# Editing a nanobody against a DUF7344 protein

The target is a DUF7344 domain-containing protein from unclassified Halobacteriales. Its site is mostly helical, including target T46, V47, G50, W51 and A54, with a loop running from S57 to V62.

Target sequence: MVDSPGDSEPDEIANAVFRALSNTERRYVLYYLRARRAVDVDELATVVAGWLGARESDQGIVDPEDRKRVRIRLYHDHLPRLADEGFVRYDRERVEVELEPVPETLDTVLDLSLQHERDATVGYDPGPNAGR

Starting nanobody: EVQLVESGGGTVQPGGSLRLSCEVSGTISGILLMGWDRQAPGKQRELVATIFIKGTIFYADSVKGRFAISRDKDKNTVYLEMNNLKPEDTAVYYCDVLAHPRSSSSAKYSWGQGTQVTVSS

The two are predicted to dock like this:
């Protein structure tokens, strides 16, 4: 059996996608970055904390301590992990993050996971003319 | 295509009040968040207030206690009540929304043309 370190395989892409998406906060990061492409970490922490707050209650003001904890996890854990997988470019000096060109597999799984989560967690409210 | 139209801006004296409105229209299948940014001359845009669709709200520290964001689900309209206005609140205020267009499973971020708020001493 010959192992080649330079070979990329569909299994490796799938494994990277599932590693990235195995955490709720990383999914929220990617949902937002797909729409905004590039943001500073403070904005990202706000959105992630806001969506996490929605899981626990229908109303409330984002707690500054919860937002701070999210920012710490983004800076030290989530963004470095996503960058290691090649899904984001994370500028630690400017504290900015940008979505990289991602594999179609990631796009597909994100669409499915957002559909699953939007009613229960991140929220979903069809407008009066949403076309149900 | 999602369209946003802001209104309610104007000039007021310090301590005054304004109510901004933003009507969101177009062919959308769902809304995930709505809110207001602002951009003062020579500054970067900053988040002011956000409603996450399940009702959680964010306020920037600089406006907490003075501004109130609210939403009318029936009209797809978001409001920003601004009280005790200060000169540093002078900016163009933009309404924004993260929503799915009708035929897309991908969410899109959209914002309007902005409305000017001026607080003059």
């Amino acid at each position: 059996m010959v192992d080649s370190p330079g070979d990329s395989e569909p299994d490796e892409i799938a494994n990277a996608v599932f590693r990235a998406l195995s955490n709720t906060e990383r999914r929220y990061v990617l949902y937002y970055l797909r729409a905004r492409r590039a943001v500073d970490v403070d904005e990202l922490a706000t959105v992630v904390a806001g969506w996490l707050g929605a899981r626990e209650s229908d109303q409330g003001i984002v707690d500054p301590e919860d937002r701070k904890r999210v920012r710490i996890r983004l800076y030290h854990d989530h963004l470095p992990r996503l960058a290691d997988e090649g899904f984001v470019r994370y500028d630690r000096e400017r504290v900015e993050v940008e979505l990289e060109p991602v594999p179609e597999t990631l796009d597909t799984v994100l669409d499915l996971s957002l559909q699953h989560e939007r009613d229960a967690t991140v929220g979903y409210d069809p407008g009066p003319n949403a076309g149900r | 295509e999602v369209q946003l139209v802001e209104s309610g801006g104007g000039t007021v004296q310090p301590g005054g009040s304004l109510r901004l409105s933003c009507e969101v229209s177009g062919t959308i299948s769902g809304i995930l968040l709505m809110g207001w940014d602002r951009q003062a001359p020579g500054k970067q845009r900053e988040l002011v207030a956000t409603i996450f669709i399940k009702g959680t709200i964010f306020y920037a520290d600089s406006v907490k206690g003075r501004f109130a964001i609210s939403r009318d689900k029936d009209k797809n309209t978001v409001y920003l009540e601004m009280n005790n206005l200060k000169p540093e609140d002078t900016a163009v205020y933009y309404c924004d929304v993260l929503a799915h267009p009708r035929s897309s499973s991908s969410a899109k971020y959209s914002w309007g043309q902005g409305t000017q708020v001026t607080v003059s001493s």

All structures and binding changes here are computed, not measured. Each trial edits the parent, meaning the best design so far. Numbering is sequential along each chain, not by an antibody scheme, and residues belong to the binder unless marked as the target's.

## Trial 1: F52L/F58Q/Y59I

Q: How does F52L/F58Q/Y59I alter the interaction with the target?

A: The predicted interaction is greatly diminished. In the parent's CDR2, F52 rests on target V47, G50 and W51, F58 on target T46, and Y59 on target I61. With these rings replaced, the binder cannot be placed reliably, and no single edit can be blamed.

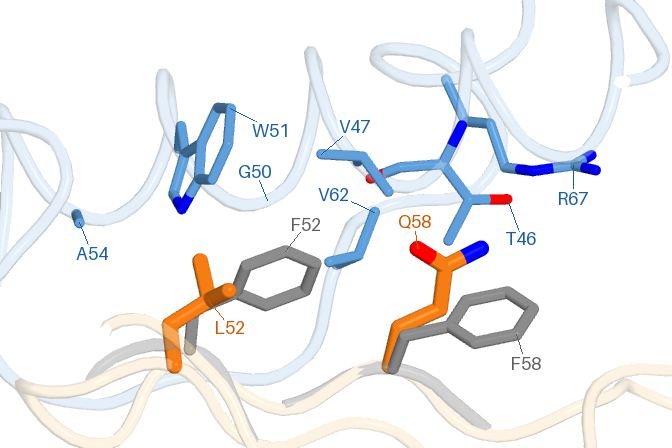
F52L and F58Q overlaid on the parent's pose, with old side chains gray, new ones orange, and target residues including T46 and W51 blue. In every panel, a dashed line is a polar contact in that particular model; the text follows the consensus of the predictions, so the two can differ.

## Trial 2: S29G/L32I/L98R

Q: Is S29G/L32I/L98R a weaker or stronger partner?

A: Much weaker, by prediction. The parent's S29 makes a backbone hydrogen bond to target Y124, while L32 and L98 lie against target W51. Placing a charge beside that ring may be costly, but the edits come together and the variant's position is uncertain.

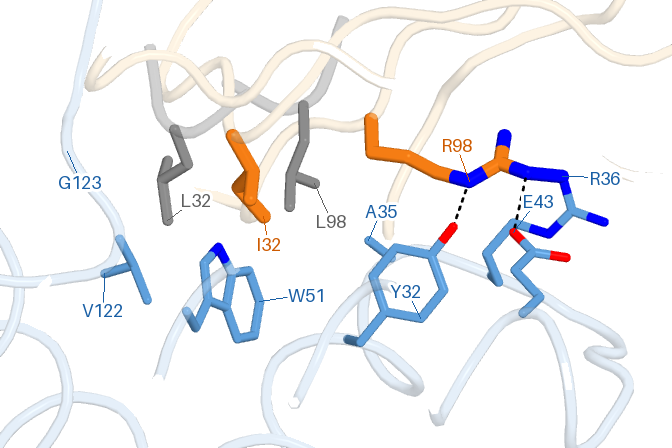
L98R and L32I with target Y32, R36 and W51.

## Trial 3: H100T

Q: How does H100T change affinity?

A: It leaves predicted affinity about unchanged. H100 in CDR3 touches target L114, whereas threonine finds no lasting partner. Either that contact matters little, or a new one between F58 and target R67 compensates. The parent stays.

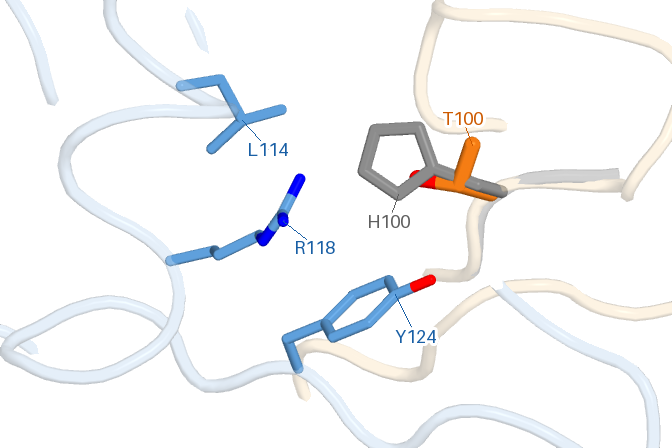
H100T with target L114, R118 and Y124.

## Trial 4: F52L

Q: Is F52L alone a poorer binder than the parent?

A: Yes, it is predicted to be far poorer, with no dependable binding arrangement. Phenylalanine's flat ring plausibly covers target V47, G50 and W51, where glycine leaves room on the helix, in a way branched leucine cannot.

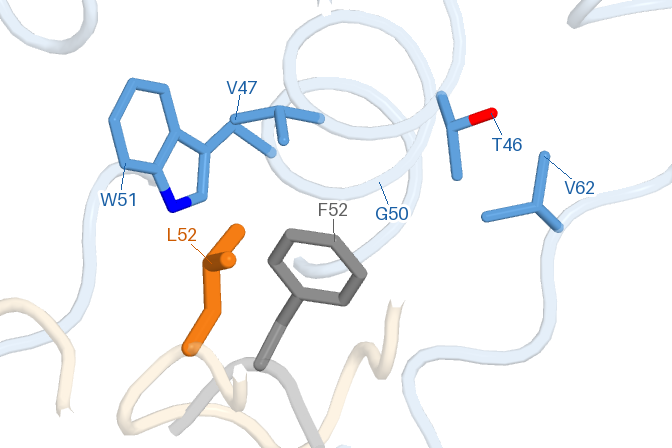
F52L with target V47, G50 and W51.

## Trial 5: S29R/T56V/I57L

Q: How would you describe the impact of S29R/T56V/I57L on binding?

A: Positive, in the model. T56 only grazes the target, whereas the similarly sized but nonpolar valine settles against target A54. R29 keeps the backbone hydrogen bond to target Y124, and L57 keeps those to target G60 and V62.

Elsewhere, Q44 bonds to target E96, F52 reaches target T46 and F58 meets target V62, while Y59 leaves target I61. Closer CDR2 packing may explain the gain, though no edit is isolated. This variant becomes the parent.

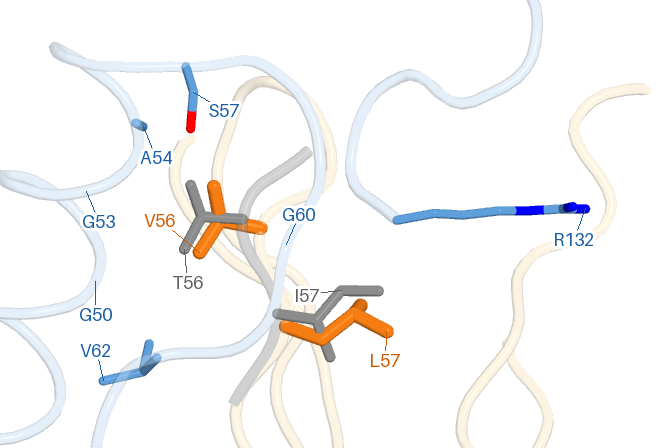
T56V and I57L with target A54, G60 and V62.

## Trial 6: L32F

Q: What does L32F do to the interaction?

A: The modelled interaction is diminished. This CDR1 position keeps its contacts with target W51 and L114 but loses target R118, and Q44's bond to target E96 disappears. The ring may fit less well than leucine, despite contacts regained by Y59 and S106.

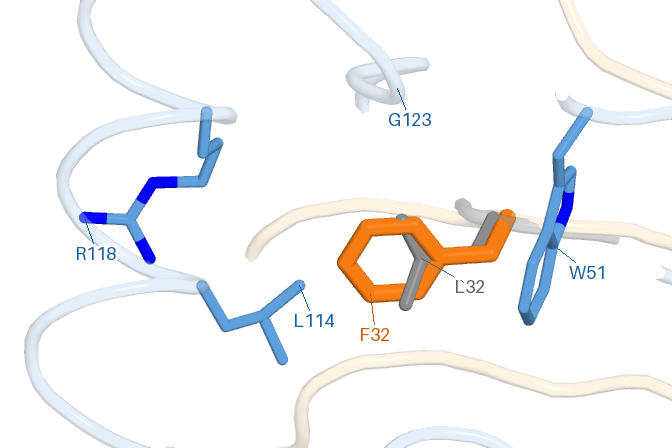
L32F with target W51, L114 and R118.

## Trial 7: F52L

Q: Does F52L make the current parent a weaker or stronger partner?

A: Far weaker, the prediction suggests. F52 here covers target T46, V47, G50 and W51, and with leucine the binder again has no reliable placement. The edits carried forward apparently cannot make up for the ring.

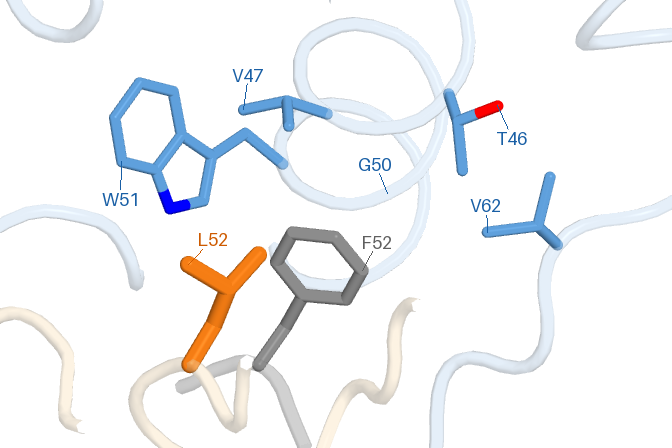
F52L with target T46, V47, G50 and W51.

## Trial 8: F58M

Q: How does F58M change affinity?

A: It sharply lowers computed affinity. Methionine still touches target T46 and V62 and adds target R67, so the local contacts do not explain the drop. A rigid ring may help seat the binder, since L32 also loses its hydrogen bond to target W51.

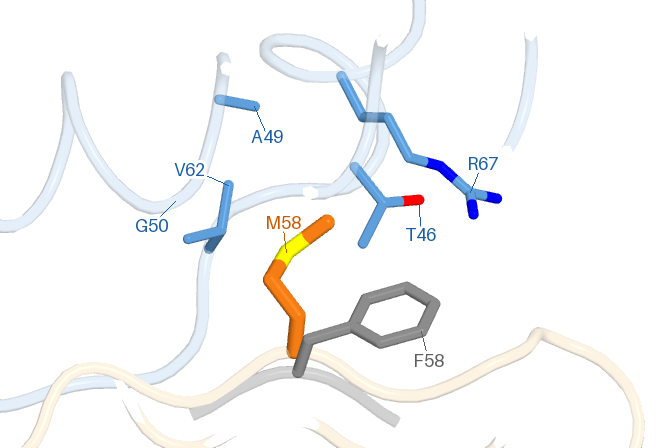
F58M with target T46, V62 and R67.

## Trial 9: G55K/F58L/Y109M

Q: Is G55K/F58L/Y109M a poorer binder than the parent?

A: Yes, it is expected to be much poorer, and its pose is unresolved. Lysine adds bulk near target Q59 and G60, while rings are removed from beside target T46 and R36. Methionine also lacks tyrosine's hydrogen-bonding hydroxyl. Any of these changes could contribute.

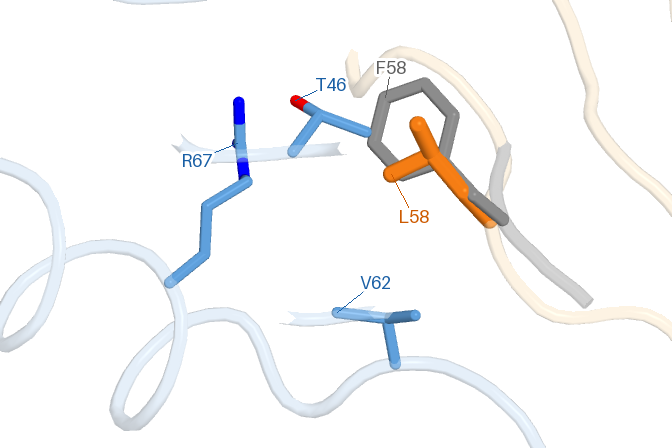
F58L overlaid on the parent's pose, with target T46, V62 and R67.

## Trial 10: L32F/H100L/Y109F

Q: What is the impact of L32F/H100L/Y109F on binding?

A: Negative, as modelled. F32 reaches target V122 and Y124 but loses the backbone hydrogen bond to target W51. L100 leaves target L114, and F109 gains target Y32 but no longer hydrogen-bonds to target R36. The added packing seemingly fails to repay these losses.

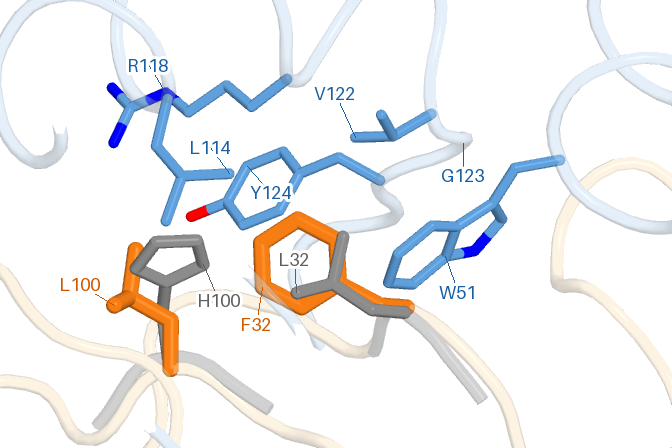
L32F and H100L with target W51, L114 and Y124.

## Trial 11: I53P

Q: How does I53P alter the interaction?

A: The predicted interaction is enhanced. I53 in CDR2 leans on target V122 and G123, while proline sits against target A54 on the helix. Its restricted backbone may hold CDR2 in a suitable shape. R45 also no longer lies near target R36, possibly easing repulsion between positive charges. I53P is carried into the parent.

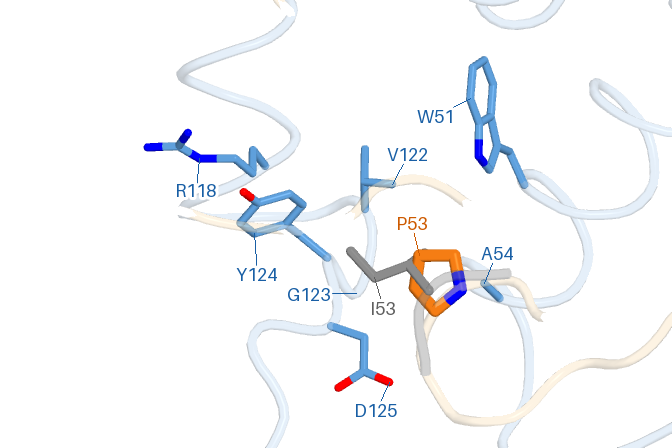
I53P with target A54, V122 and G123.

## Trial 12: V56E

Q: Is V56E a weaker or stronger partner?

A: Much weaker, in the computation. Valine lies against target G53 and A54. Glutamate keeps only the former, and the binder shifts. This small nonpolar patch probably accommodates a long, charged side chain poorly.

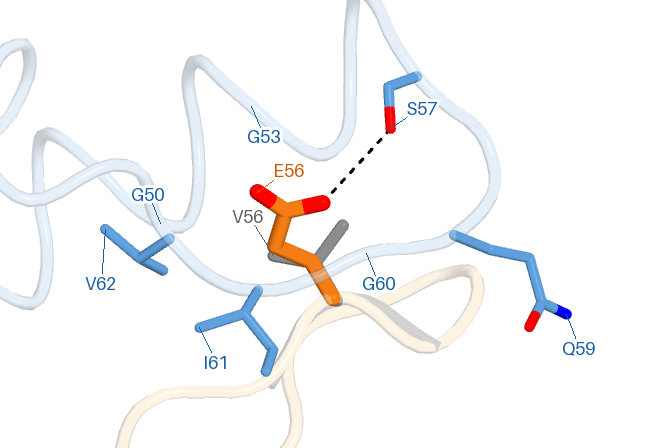
V56E with target G50, G53 and S57.

## Trial 13: L57T

Q: How does L57T change affinity?

A: It lowers predicted affinity. The backbone pairing with target G60 and V62 survives, so those bonds do not explain the result. Framework L47 loses target E43 and T46, suggesting that threonine subtly changes how the binder sits.

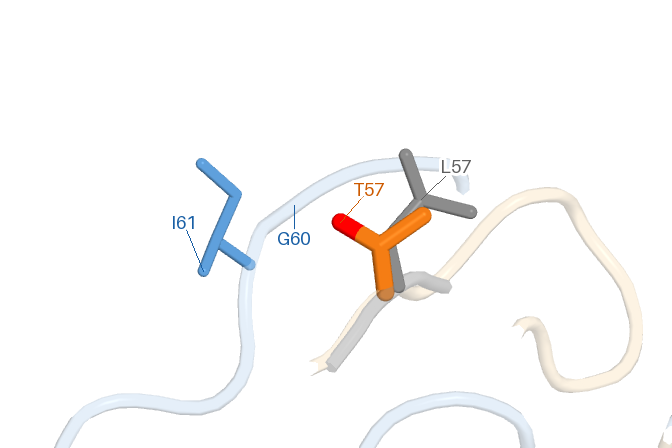
L57T with target G60 and I61.

## Trial 14: P53F

Q: Is P53F a poorer binder than the parent?

A: Yes, poorer by prediction. Phenylalanine keeps target A54 and adds target W51, while L33 loses target Y32. Proline's backbone constraint may be worth more than the extra surface.

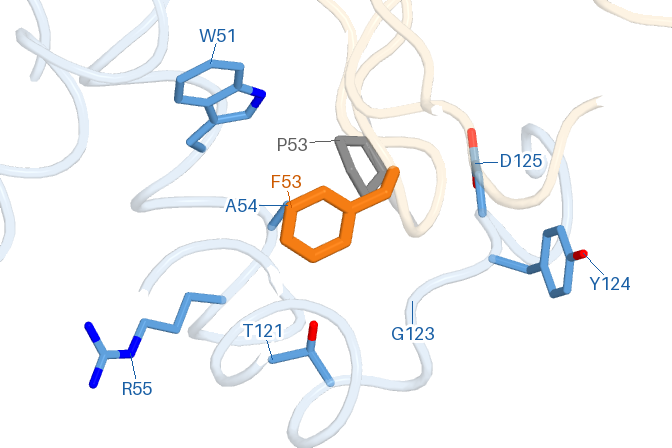
P53F with target W51, A54 and R55.

## Trial 15: I28L/F52M/L57W

Q: How would you describe the impact of I28L/F52M/L57W?

A: Strongly negative for modelled binding, with no trustworthy pose. I28 has no stable target partner, and tryptophan adds bulk beside the target loop. Losing the F52 ring is a plausible cause, given F52L, but is not isolated here.

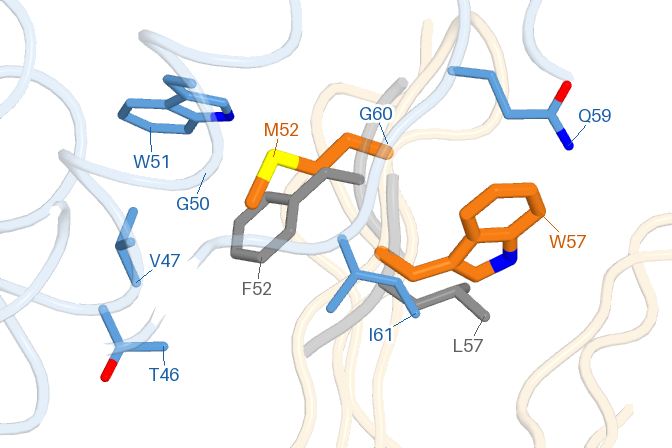
F52M and L57W with target G50, W51 and G60.

## Trial 16: L32V/F58V/S106H

Q: What does L32V/F58V/S106H do to the interaction?

A: The computed interaction is greatly diminished. The shorter V32 loses target L114 and the hydrogen bond to target W51. V58 still touches target T46 and V62, and H106 trades a hydrogen bond to target D111 for one to target R34. New salt bridges form elsewhere, but perhaps cannot offset the smaller hydrophobic side chains.

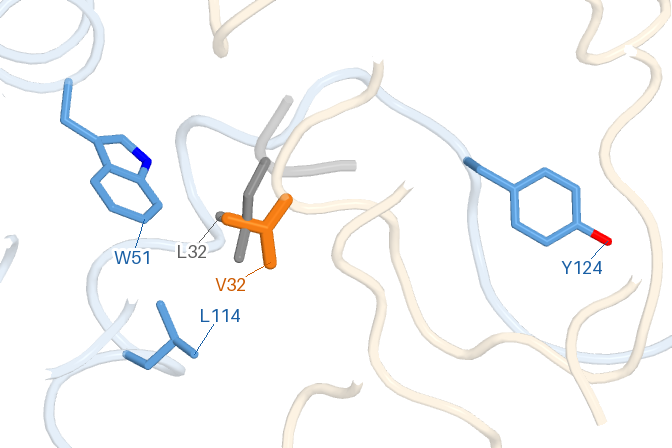
L32V with target W51, L114 and Y124.

## Trial 17: F52Y

Q: Is F52Y a weaker or stronger partner?

A: Weaker, the model suggests. The ring still covers target V47, G50 and W51, but L32 stops packing against target W51 and Y109 loses its hydrogen bond to target R36. Fitting a hydroxyl into this nonpolar patch may disturb the wider interface.

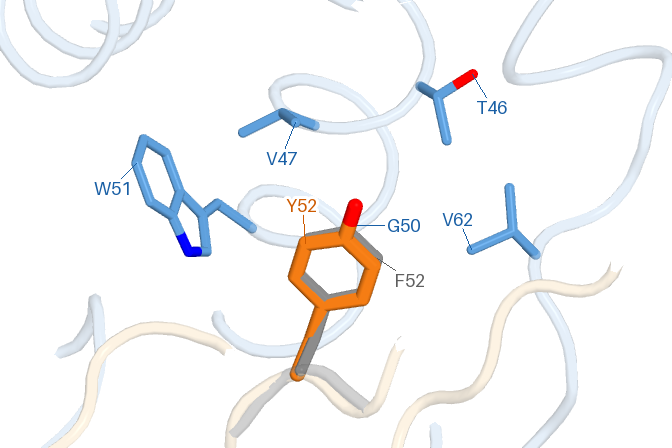
F52Y with target V47, G50 and W51.

## Trial 18: L32M

Q: How does L32M change affinity?

A: Predicted affinity stays about the same. Methionine preserves the backbone hydrogen bond to target W51 and the packing against target W51 and L114, probably because it is flexible and close to leucine in size. The parent is kept.

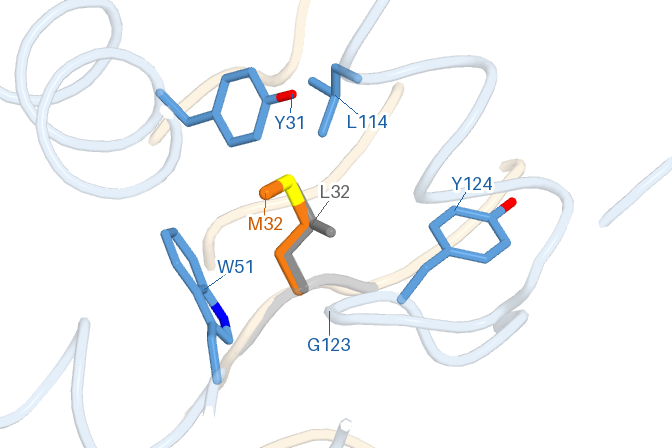
L32M with target W51 and L114.

## The resulting design

The best design is S29R/I53P/T56V/I57L, from trial 11. It is predicted to bind far better than the start, with a confidently modelled interface.

Final sequence: EVQLVESGGGTVQPGGSLRLSCEVSGTIRGILLMGWDRQAPGKQRELVATIFPKGVLFYADSVKGRFAISRDKDKNTVYLEMNNLKPEDTAVYYCDVLAHPRSSSSAKYSWGQGTQVTVSS

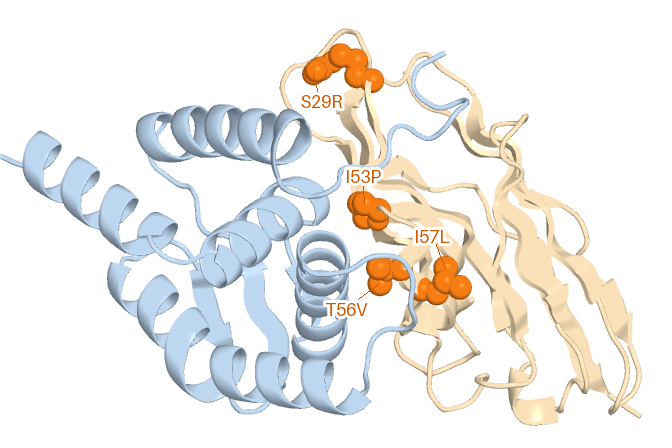
The final complex, with the target pale blue, the binder pale orange and the side chains changed from the start as orange spheres.

## What this target wants from a binder

The predictions favor a nonpolar CDR2 fitted against the target helix from T46 to A54. That means phenylalanine at 52 and 58, proline at 53 and a small hydrophobic residue such as valine at 56. Position 57 pairs its backbone with target G60 and V62, and does better with leucine than threonine.

L32, L33 and L98 surround target W51, with methionine also acceptable at 32. Y109 packs against and hydrogen-bonds to target R36, though it is never edited alone, and position 100 tolerates threonine.

The predictions disfavor replacing the rings at 52 or 58, adding a hydroxyl at 52, placing glutamate at 56, and putting phenylalanine at 32 or 53. Extra contacts alone are a poor guide, as the fit of these side chains appears to matter more.